Engineer: The target is a bacterial TfoX C-terminal domain-containing protein, possibly just one domain of it, and the binder is a 77-residue minibinder.

Target: MKQNRKLIELRNIGKKIAVRLNEVGIFSENELRVIGPAEAHRMIKKKYANEVLPVCYYLYSFEGALKDKHWNEIDENRKRELRNQIS

Starting design: MRLSREEIKRIIRRLREALAEKEGYDLYSLSPAERRRYDKAENALFAAHSALRQALPEYSDLGPDAFEDALKEFDRQ

Predicted structure:
Amino acid sequence: MKQNRKLIELRNIGKKIAVRLNEVGIFSENELRVIGPAEAHRMIKKKYANEVLPVCYYLYSFEGALKDKHWNEIDENRKRELRNQIS
Amino acid sequence: MRLSREEIKRIIRRLREALAEKEGYDLYSLSPAERRRYDKAENALFAAHSALRQALPEYSDLGPDAFEDALKEFDRQ
Repeated sequence: MKQNRKLIELRNIGKKIAVRLNEVGIFSENELRVIGPAEAHRMIKKKYANEVLPVCYYLYSFEGALKDKHWNEIDENRKRELRNQIS
Repeated sequence: MRLSREEIKRIIRRLREALAEKEGYDLYSLSPAERRRYDKAENALFAAHSALRQALPEYSDLGPDAFEDALKEFDRQ
């Protein structure tokens, strides 16, 4: 049975990234899942246009959070798919 | 396979340089030349993290913001 976890309980998501998700209206695992990794990254980048937002720290972290996989372990094919969603 | 403290610090520098190389880019509006430079820096960042996870297994499960904090502490020592 799946529960709707708090963002900080998700793998890859620490305090800083959770705050940034909150700032764009995402407060839980279910909300992140509905929005999706690519859209969440885009929403944060729009708010933080002048910051480097590394794809691996955000896009891969959100994917891994929803899949319970460390962001640095996402395979190359999936990374390519995710990057294509933001191109 | 075992890395010295100085070798680890060099990988941390490469991580920081990869981050700096990505400054000023609008990921959603890159020219082809900018895309190549951005992707190269992103690959370097990803690889530096992989190497550091192997070298510092106690940090290997951290998310990226927590990992950066741990590296800052390591670098300070």

Where is the site?

Analyst: It covers helical stretches of the target around K15 to I17, V55 to S61 and E76 to I86, plus loop residues including R11 and H70 to E73. Every structure here is computed, and every verdict on binding is a prediction from a modeled interface, not a measurement.

Engineer: Trial 1 changes the binder by E23S/Y28H/D39E. E23 touches target V52, Y28 lies against target H41, R42, K45 and I86, and D39 has no steady partner. How should this rank against the start?

Analyst: Far below it in predicted binding. No reliable pose emerges, so the contacts can't show which change matters. The start remains the working design.

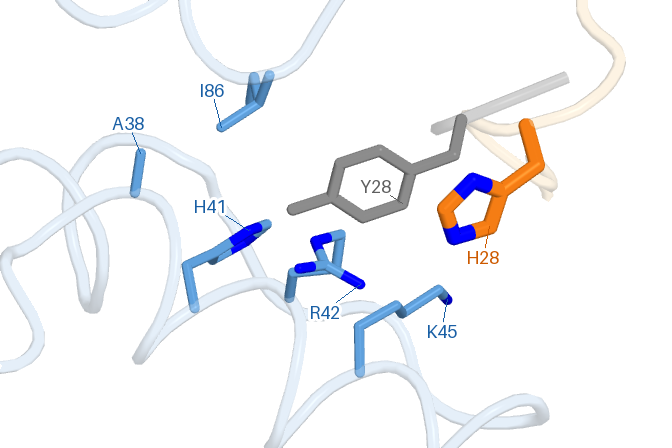
Y28H overlaid on the earlier pose near target H41, R42, K45 and I86, with the old side chain gray, the new one orange and target residues blue. In every panel, a dashed line is a polar contact in that particular model; the discussion ignores those that don't recur across predictions.

Engineer: Trial 2 is L15Y/E23S/Y28H. L15, in the first helix, only grazes target Y57. Is predicted binding better?

Analyst: No, it's much worse, again without a dependable pose. Both trials share E23S/Y28H, which casts suspicion on that pair in this background.

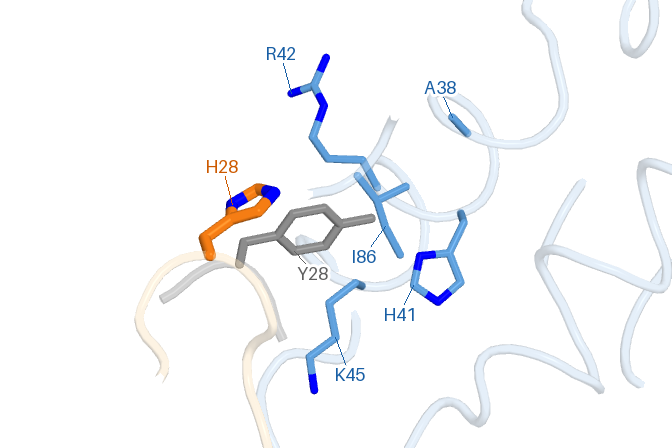
Y28H overlaid on the earlier pose beside target H41, R42, K45 and I86.

Engineer: Trial 3 combines L15Y/D39E, at two positions with little or no target contact. Would that make the binder better?

Analyst: Probably, yes, and it becomes the working design. Y15 hydrogen-bonds to target Y57, and E39, in the second helix, forms salt bridges with target R80 and R83. A hydroxyl and a longer acidic side chain plausibly reach partners the old residues couldn't, though neither change is isolated. Contacts shift elsewhere too, with binder Y38 now meeting target R83.

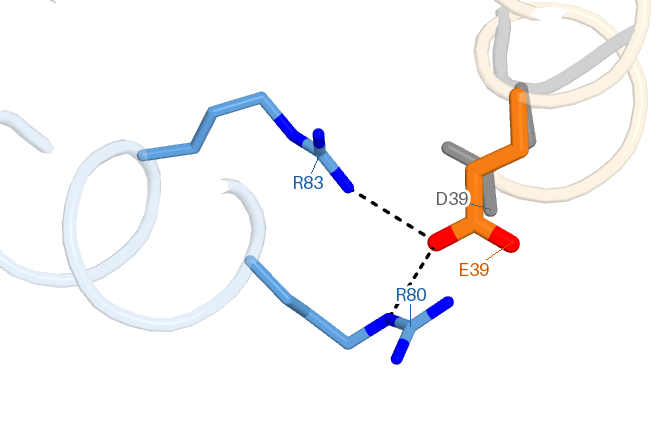
D39E with target R80 and R83, the old binder overlaid on the new pose.

Engineer: Trial 4 is L19V/K22L, both in the first helix. L19 rests against target P54 and Y57, while K22 brushes target V55 and C56. What's the likely effect?

Analyst: Likely a gain in binding, so both are carried forward. V19 only skims target Y57 and L22 only skims C56, which hardly explains it. The pair may let the second helix settle, since binder L45 gains contact with target C56 and binder S50 a hydrogen bond to target N72.

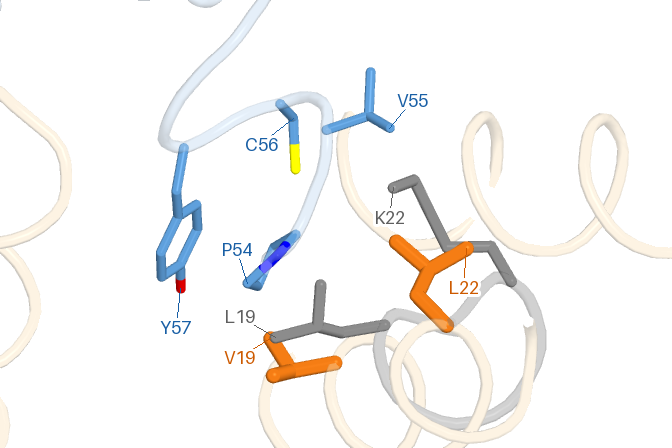
L19V/K22L beside target P54, V55, C56 and Y57.

Engineer: Trial 5 is L27F/E42D/E68A. Loop residue L27 touches target V55 and I86. E42 hydrogen-bonds to target Y60 and pairs with R83, and E68, in the third helix, hydrogen-bonds to target Y57. Which way does predicted affinity move?

Analyst: Sharply downward. F27 adds contact with target R83 and S87, and D42 keeps the same partners, but A68 loses Y57. That missing bond is a plausible cost, as is binder R35 now sitting near the like-charged target R83.

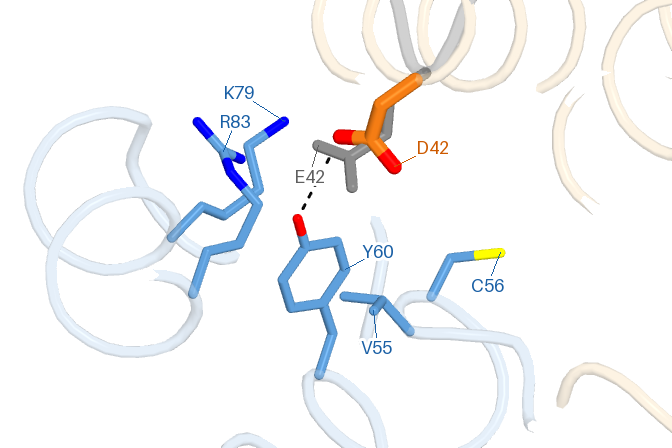
E42D among target V55, C56, Y60, K79 and R83.

Engineer: Trial 6 is D65Y/E68A. D65 hydrogen-bonds to the target backbone from G14 to I17, and E68 bonds to target Y57. Were the binder to carry both changes, how would it fare?

Analyst: Likely far worse than the working design. Y65 lies against target K16, I17, Y57 and Y58 and bonds to Y58, but the backbone bonds vanish, and A68 scarcely reaches Y57. A small carboxylate suits backbone amides at a helix start, and an aromatic ring probably can't substitute, though E68A may share the blame.

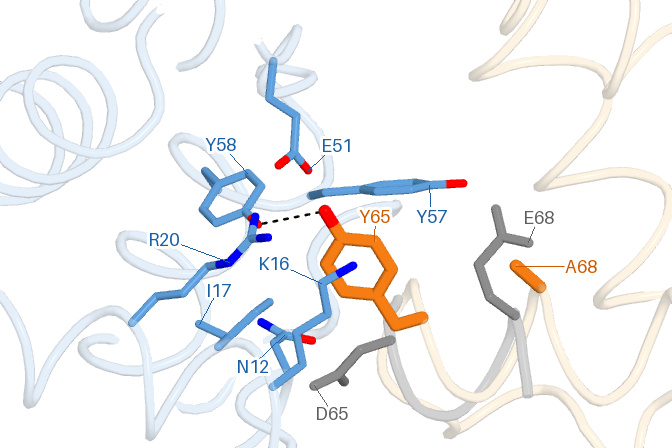
D65Y/E68A near target K16, I17, Y57 and Y58.

Engineer: Trial 7 is L45A/D61P. L45 sits against target C56, and loop residue D61 forms a salt bridge with target R11. Where should this variant rank?

Analyst: Well below the working design, by prediction. A45 loses steady contact, and P61 merely brushes target H70. A hydrophobic contact and a charge pair go together, and proline may also distort the loop, since binder D65 loses part of its hold on the target backbone.

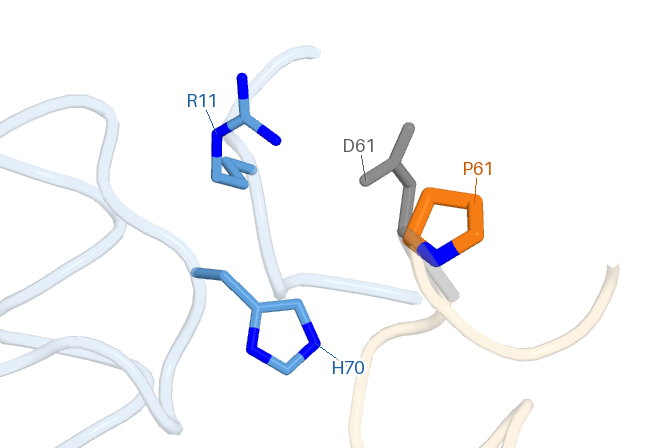
D61P with target R11 and H70.

Engineer: Trial 8 is L22W/D61Y. L22 has only glancing contact with target C56, and D61 pairs with target R11. Is binding expected to improve?

Analyst: No, it's predicted to be much worse. W22 lies against target P54 and C56, but binder L45 loses C56, and Y61 just grazes target H70. Both replacements of D61 so far give up the salt bridge, suggesting that the charge matters, although tryptophan's bulk could hurt too.

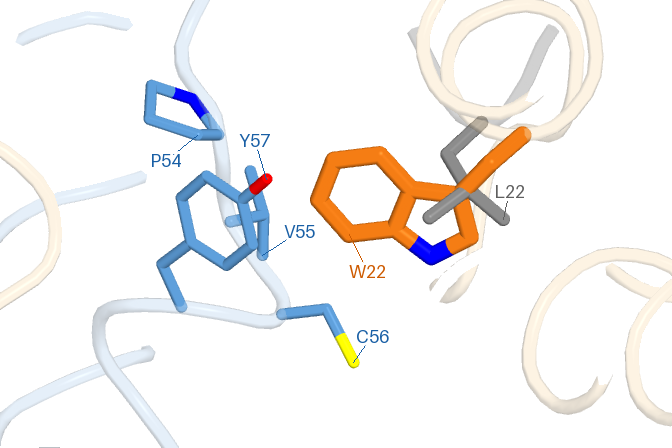
L22W beside target P54, V55, C56 and Y57.

Engineer: Trial 9 is L22F/S50N. L22 skims target C56, and S50 hydrogen-bonds to target N72. Would these help?

Analyst: Probably not; binding looks worse. N50 keeps the bond and F22 gains contact with target P54 and C56, yet binder D65 lets go of target G14. A ring at 22 may nudge the binder out of position, but neither aromatic is tested alone.

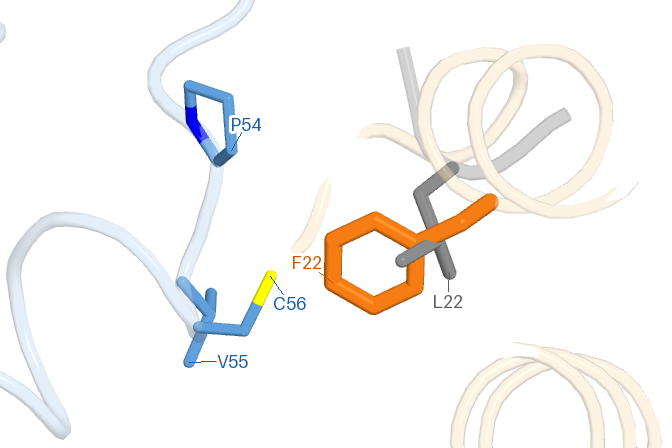
L22F next to target P54, V55 and C56.

Engineer: Trial 10 is E23S/Y28H/D75E. E23 touches target V52, Y28 leans on target R42, K45 and I86, and D75 has no steady partner. What effect is likely?

Analyst: Likely a gain in binding, and this becomes the working design. S23 still touches target V52, while H28 hydrogen-bonds to the backbone of target I86 and meets S87. E75 makes no lasting contact. E23S/Y28H also appears in trials 1 and 2, so its effect seems to depend on context. Perhaps Y15 and E39 together now hold the binder where histidine can reach that backbone.

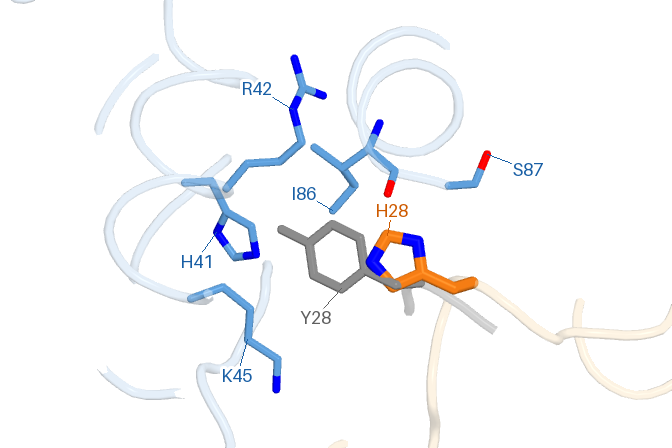
Y28H with target R42, K45, I86 and S87.

Engineer: Trial 11 is Y15E/Y38L. Y15 lies against target Y57 and hydrogen-bonds to it, and Y38 rests on target R83. In which direction does modeled affinity go?

Analyst: Steeply downward, with no trustworthy pose. Both changes remove aromatic rings, which suit the flat faces of tyrosine and arginine, so either could be responsible.

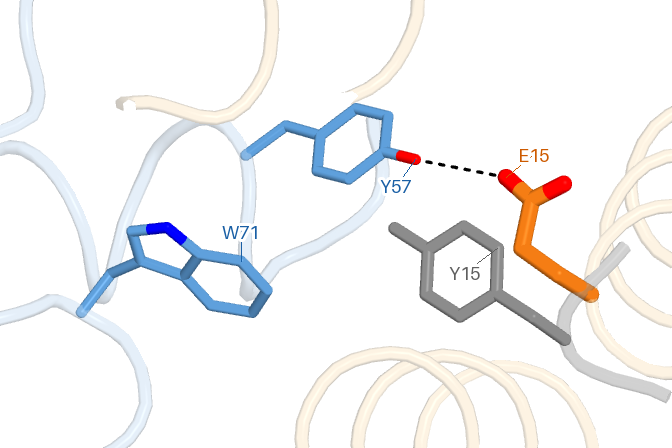
Y15E near target Y57 and W71.

Engineer: Trial 12 is S23E/R53I. S23 touches target V52. R53 contacts target H70 and pairs with E73, but also sits near the positive R11. How would a binder carrying these fare?

Analyst: Likely far worse than the working design, and its placement is uncertain. Earlier working designs tolerate E23, so R53I is the stronger suspect. Its salt bridge may be worth more than the nearby repulsion costs.

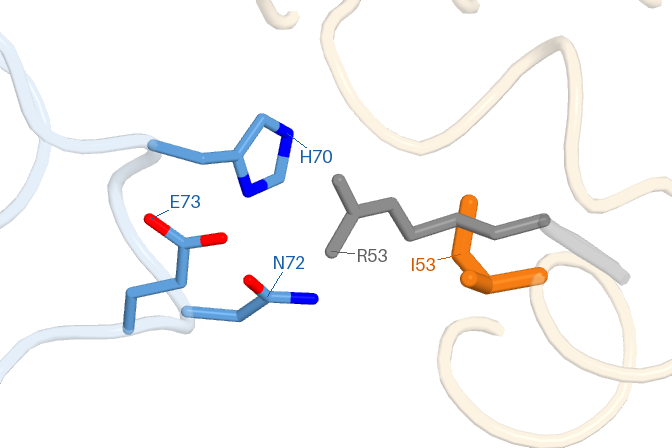
R53I beside target H70, N72 and E73.

Engineer: Trial 13 is Y15L/E39D, returning to the starting residues. Y15 bonds to target Y57, and E39 bridges target R80 and R83. How should it be ranked?

Analyst: Far below the working design in predicted binding, with no convincing pose. That agrees with trial 3. Aspartate keeps the charge but may be too short, and leucine has no hydroxyl to offer.

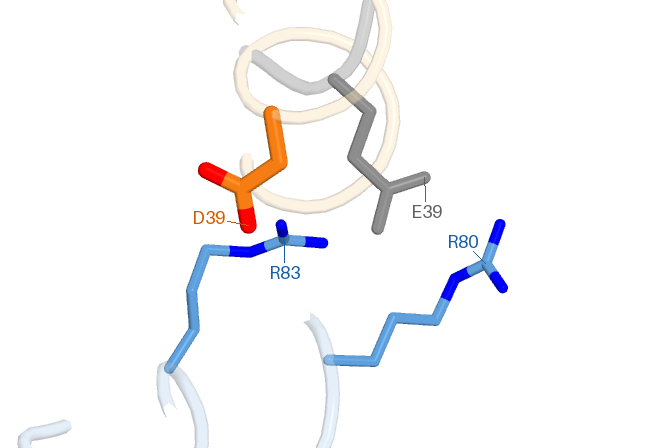
E39D overlaid on the earlier pose with target R80 and R83.

Engineer: Trial 14 is E39G/F46G/E68Q. E39 pairs with target R80 and R83, F46 nestles among target C56, Y60, W71 and N72, and E68 bonds to target Y57. Is predicted binding any better?

Analyst: No, it's far worse, and the binder finds no settled position. The glycines remove the salt bridges and a central ring, and may also loosen the second helix. The milder E68Q can't be judged in that company.

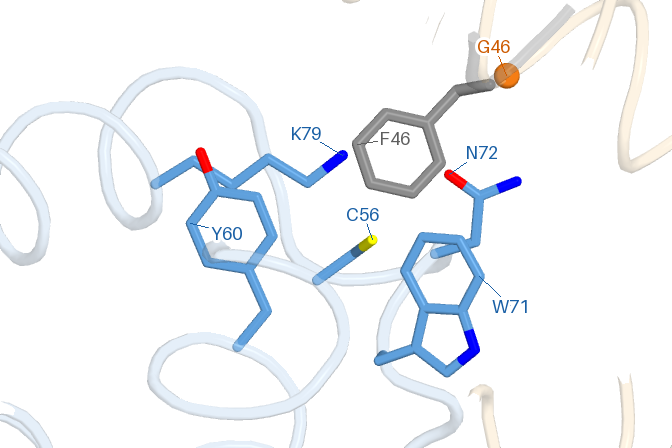
F46G among target C56, Y60, W71, N72 and K79.

Engineer: Trial 15 is D61S/P64N. D61 pairs with target R11, and P64 tucks against target N12, I17, Y57 and W71. Would this improve the binder?

Analyst: Probably not; it looks much worse, and the pose is unresolved. Serine lacks the charge, and polar, flexible asparagine is presumably a poor replacement for proline on that largely hydrophobic patch.

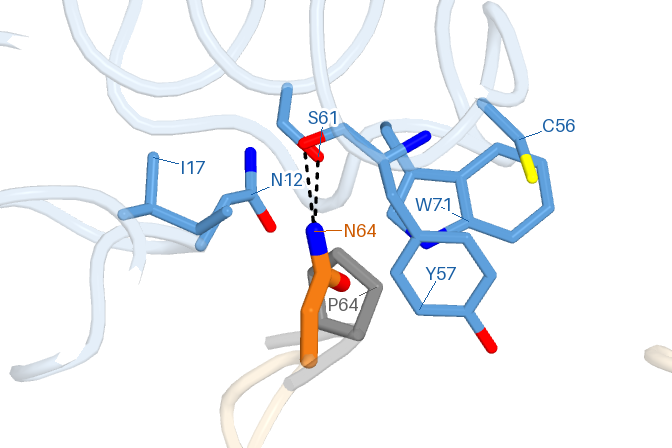
P64N near target N12, I17, Y57 and W71.

Engineer: Trial 16 is F46N/S50K. F46 contacts target C56, Y60, W71 and N72, and S50 bonds to target N72. What's the likely result?

Analyst: Likely a large loss in binding. N46 hydrogen-bonds to target E76 but gives up the ring's contacts, and K50 finds no stable partner. A new polar bond apparently can't repay the lost packing and the lost bond to N72.

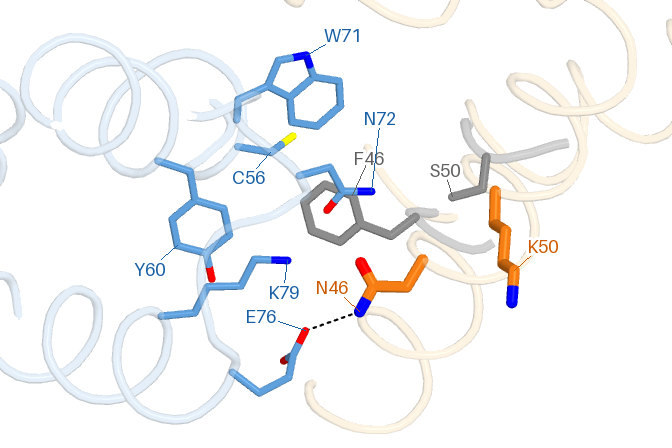
F46N/S50K with target C56, Y60, W71, N72 and E76.

Engineer: Trial 17 is L27D/Y38Q. L27 touches target V55, and Y38 lies against target R83. Which way does predicted affinity shift?

Analyst: Far downward. Q38 still contacts target R83, but D27 leaves V55 and only brushes target K45. Binder H28 loses its bond to target I86, and binder F46 loses target C56 and Y60. Losing the leucine or the ring may unseat this end of the binder.

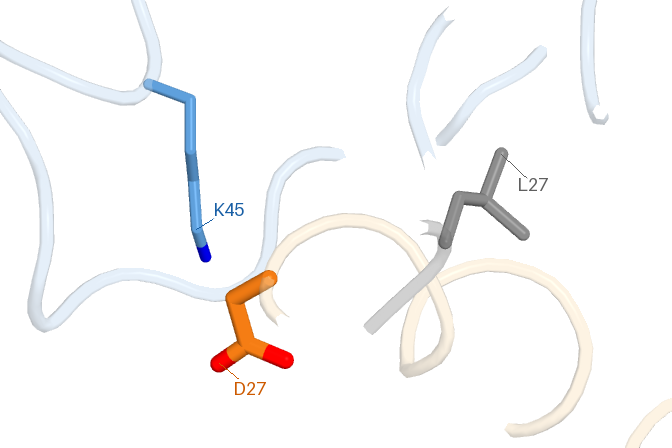
L27D near target K45, the old binder overlaid on the new pose.

Engineer: Which design comes out best overall?

Analyst: The one from trial 10, carrying L15Y/L19V/K22L/E23S/Y28H/D39E/D75E. It is predicted to bind far better than the start, with a confidently modeled interface.

Final design: MRLSREEIKRIIRRYREAVAELSGYDLHSLSPAERRRYEKAENALFAAHSALRQALPEYSDLGPDAFEDALKEFERQ

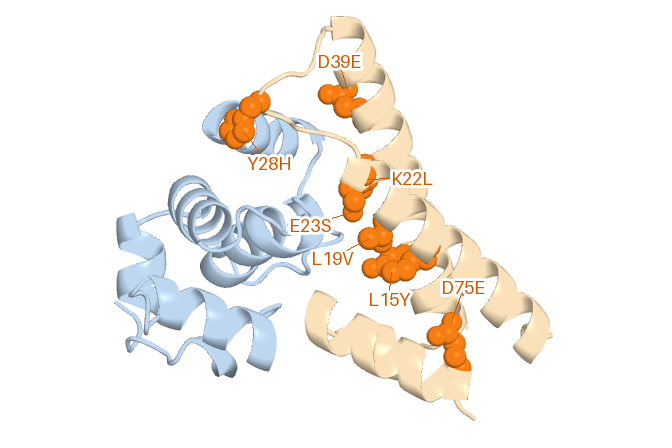
The whole final complex, with the target pale blue, the binder pale orange and side chains that differ from the start as orange spheres.

Engineer: What does this target want from a binder?

Analyst: The predictions favor a hydrophobic center with well-placed polar partners around it, though changes always come in groups, so each preference is an inference. The center uses binder F46 against target C56, Y60 and W71, L45 against C56, and P64 against I17, Y57 and W71. Toward one end, binder L27 covers target V55 and Y38 rests on target R83.

Around that, they favor acids facing the target's basic residues: binder E39 for R80 and R83, E42 for K79 and R83, and D61 for R11. Binder R53 complements target E73. Hydrogen bonds run from binder Y15 and E68 to target Y57, from S50 to N72, from D65 to the backbone around K16 and, in the later background, from H28 to the backbone of I86.

The predictions argue against shortening or neutralizing those acids, putting small or polar residues in the hydrophobic center, and adding aromatic bulk at binder positions 22, 61 or 65, even where it creates new contacts.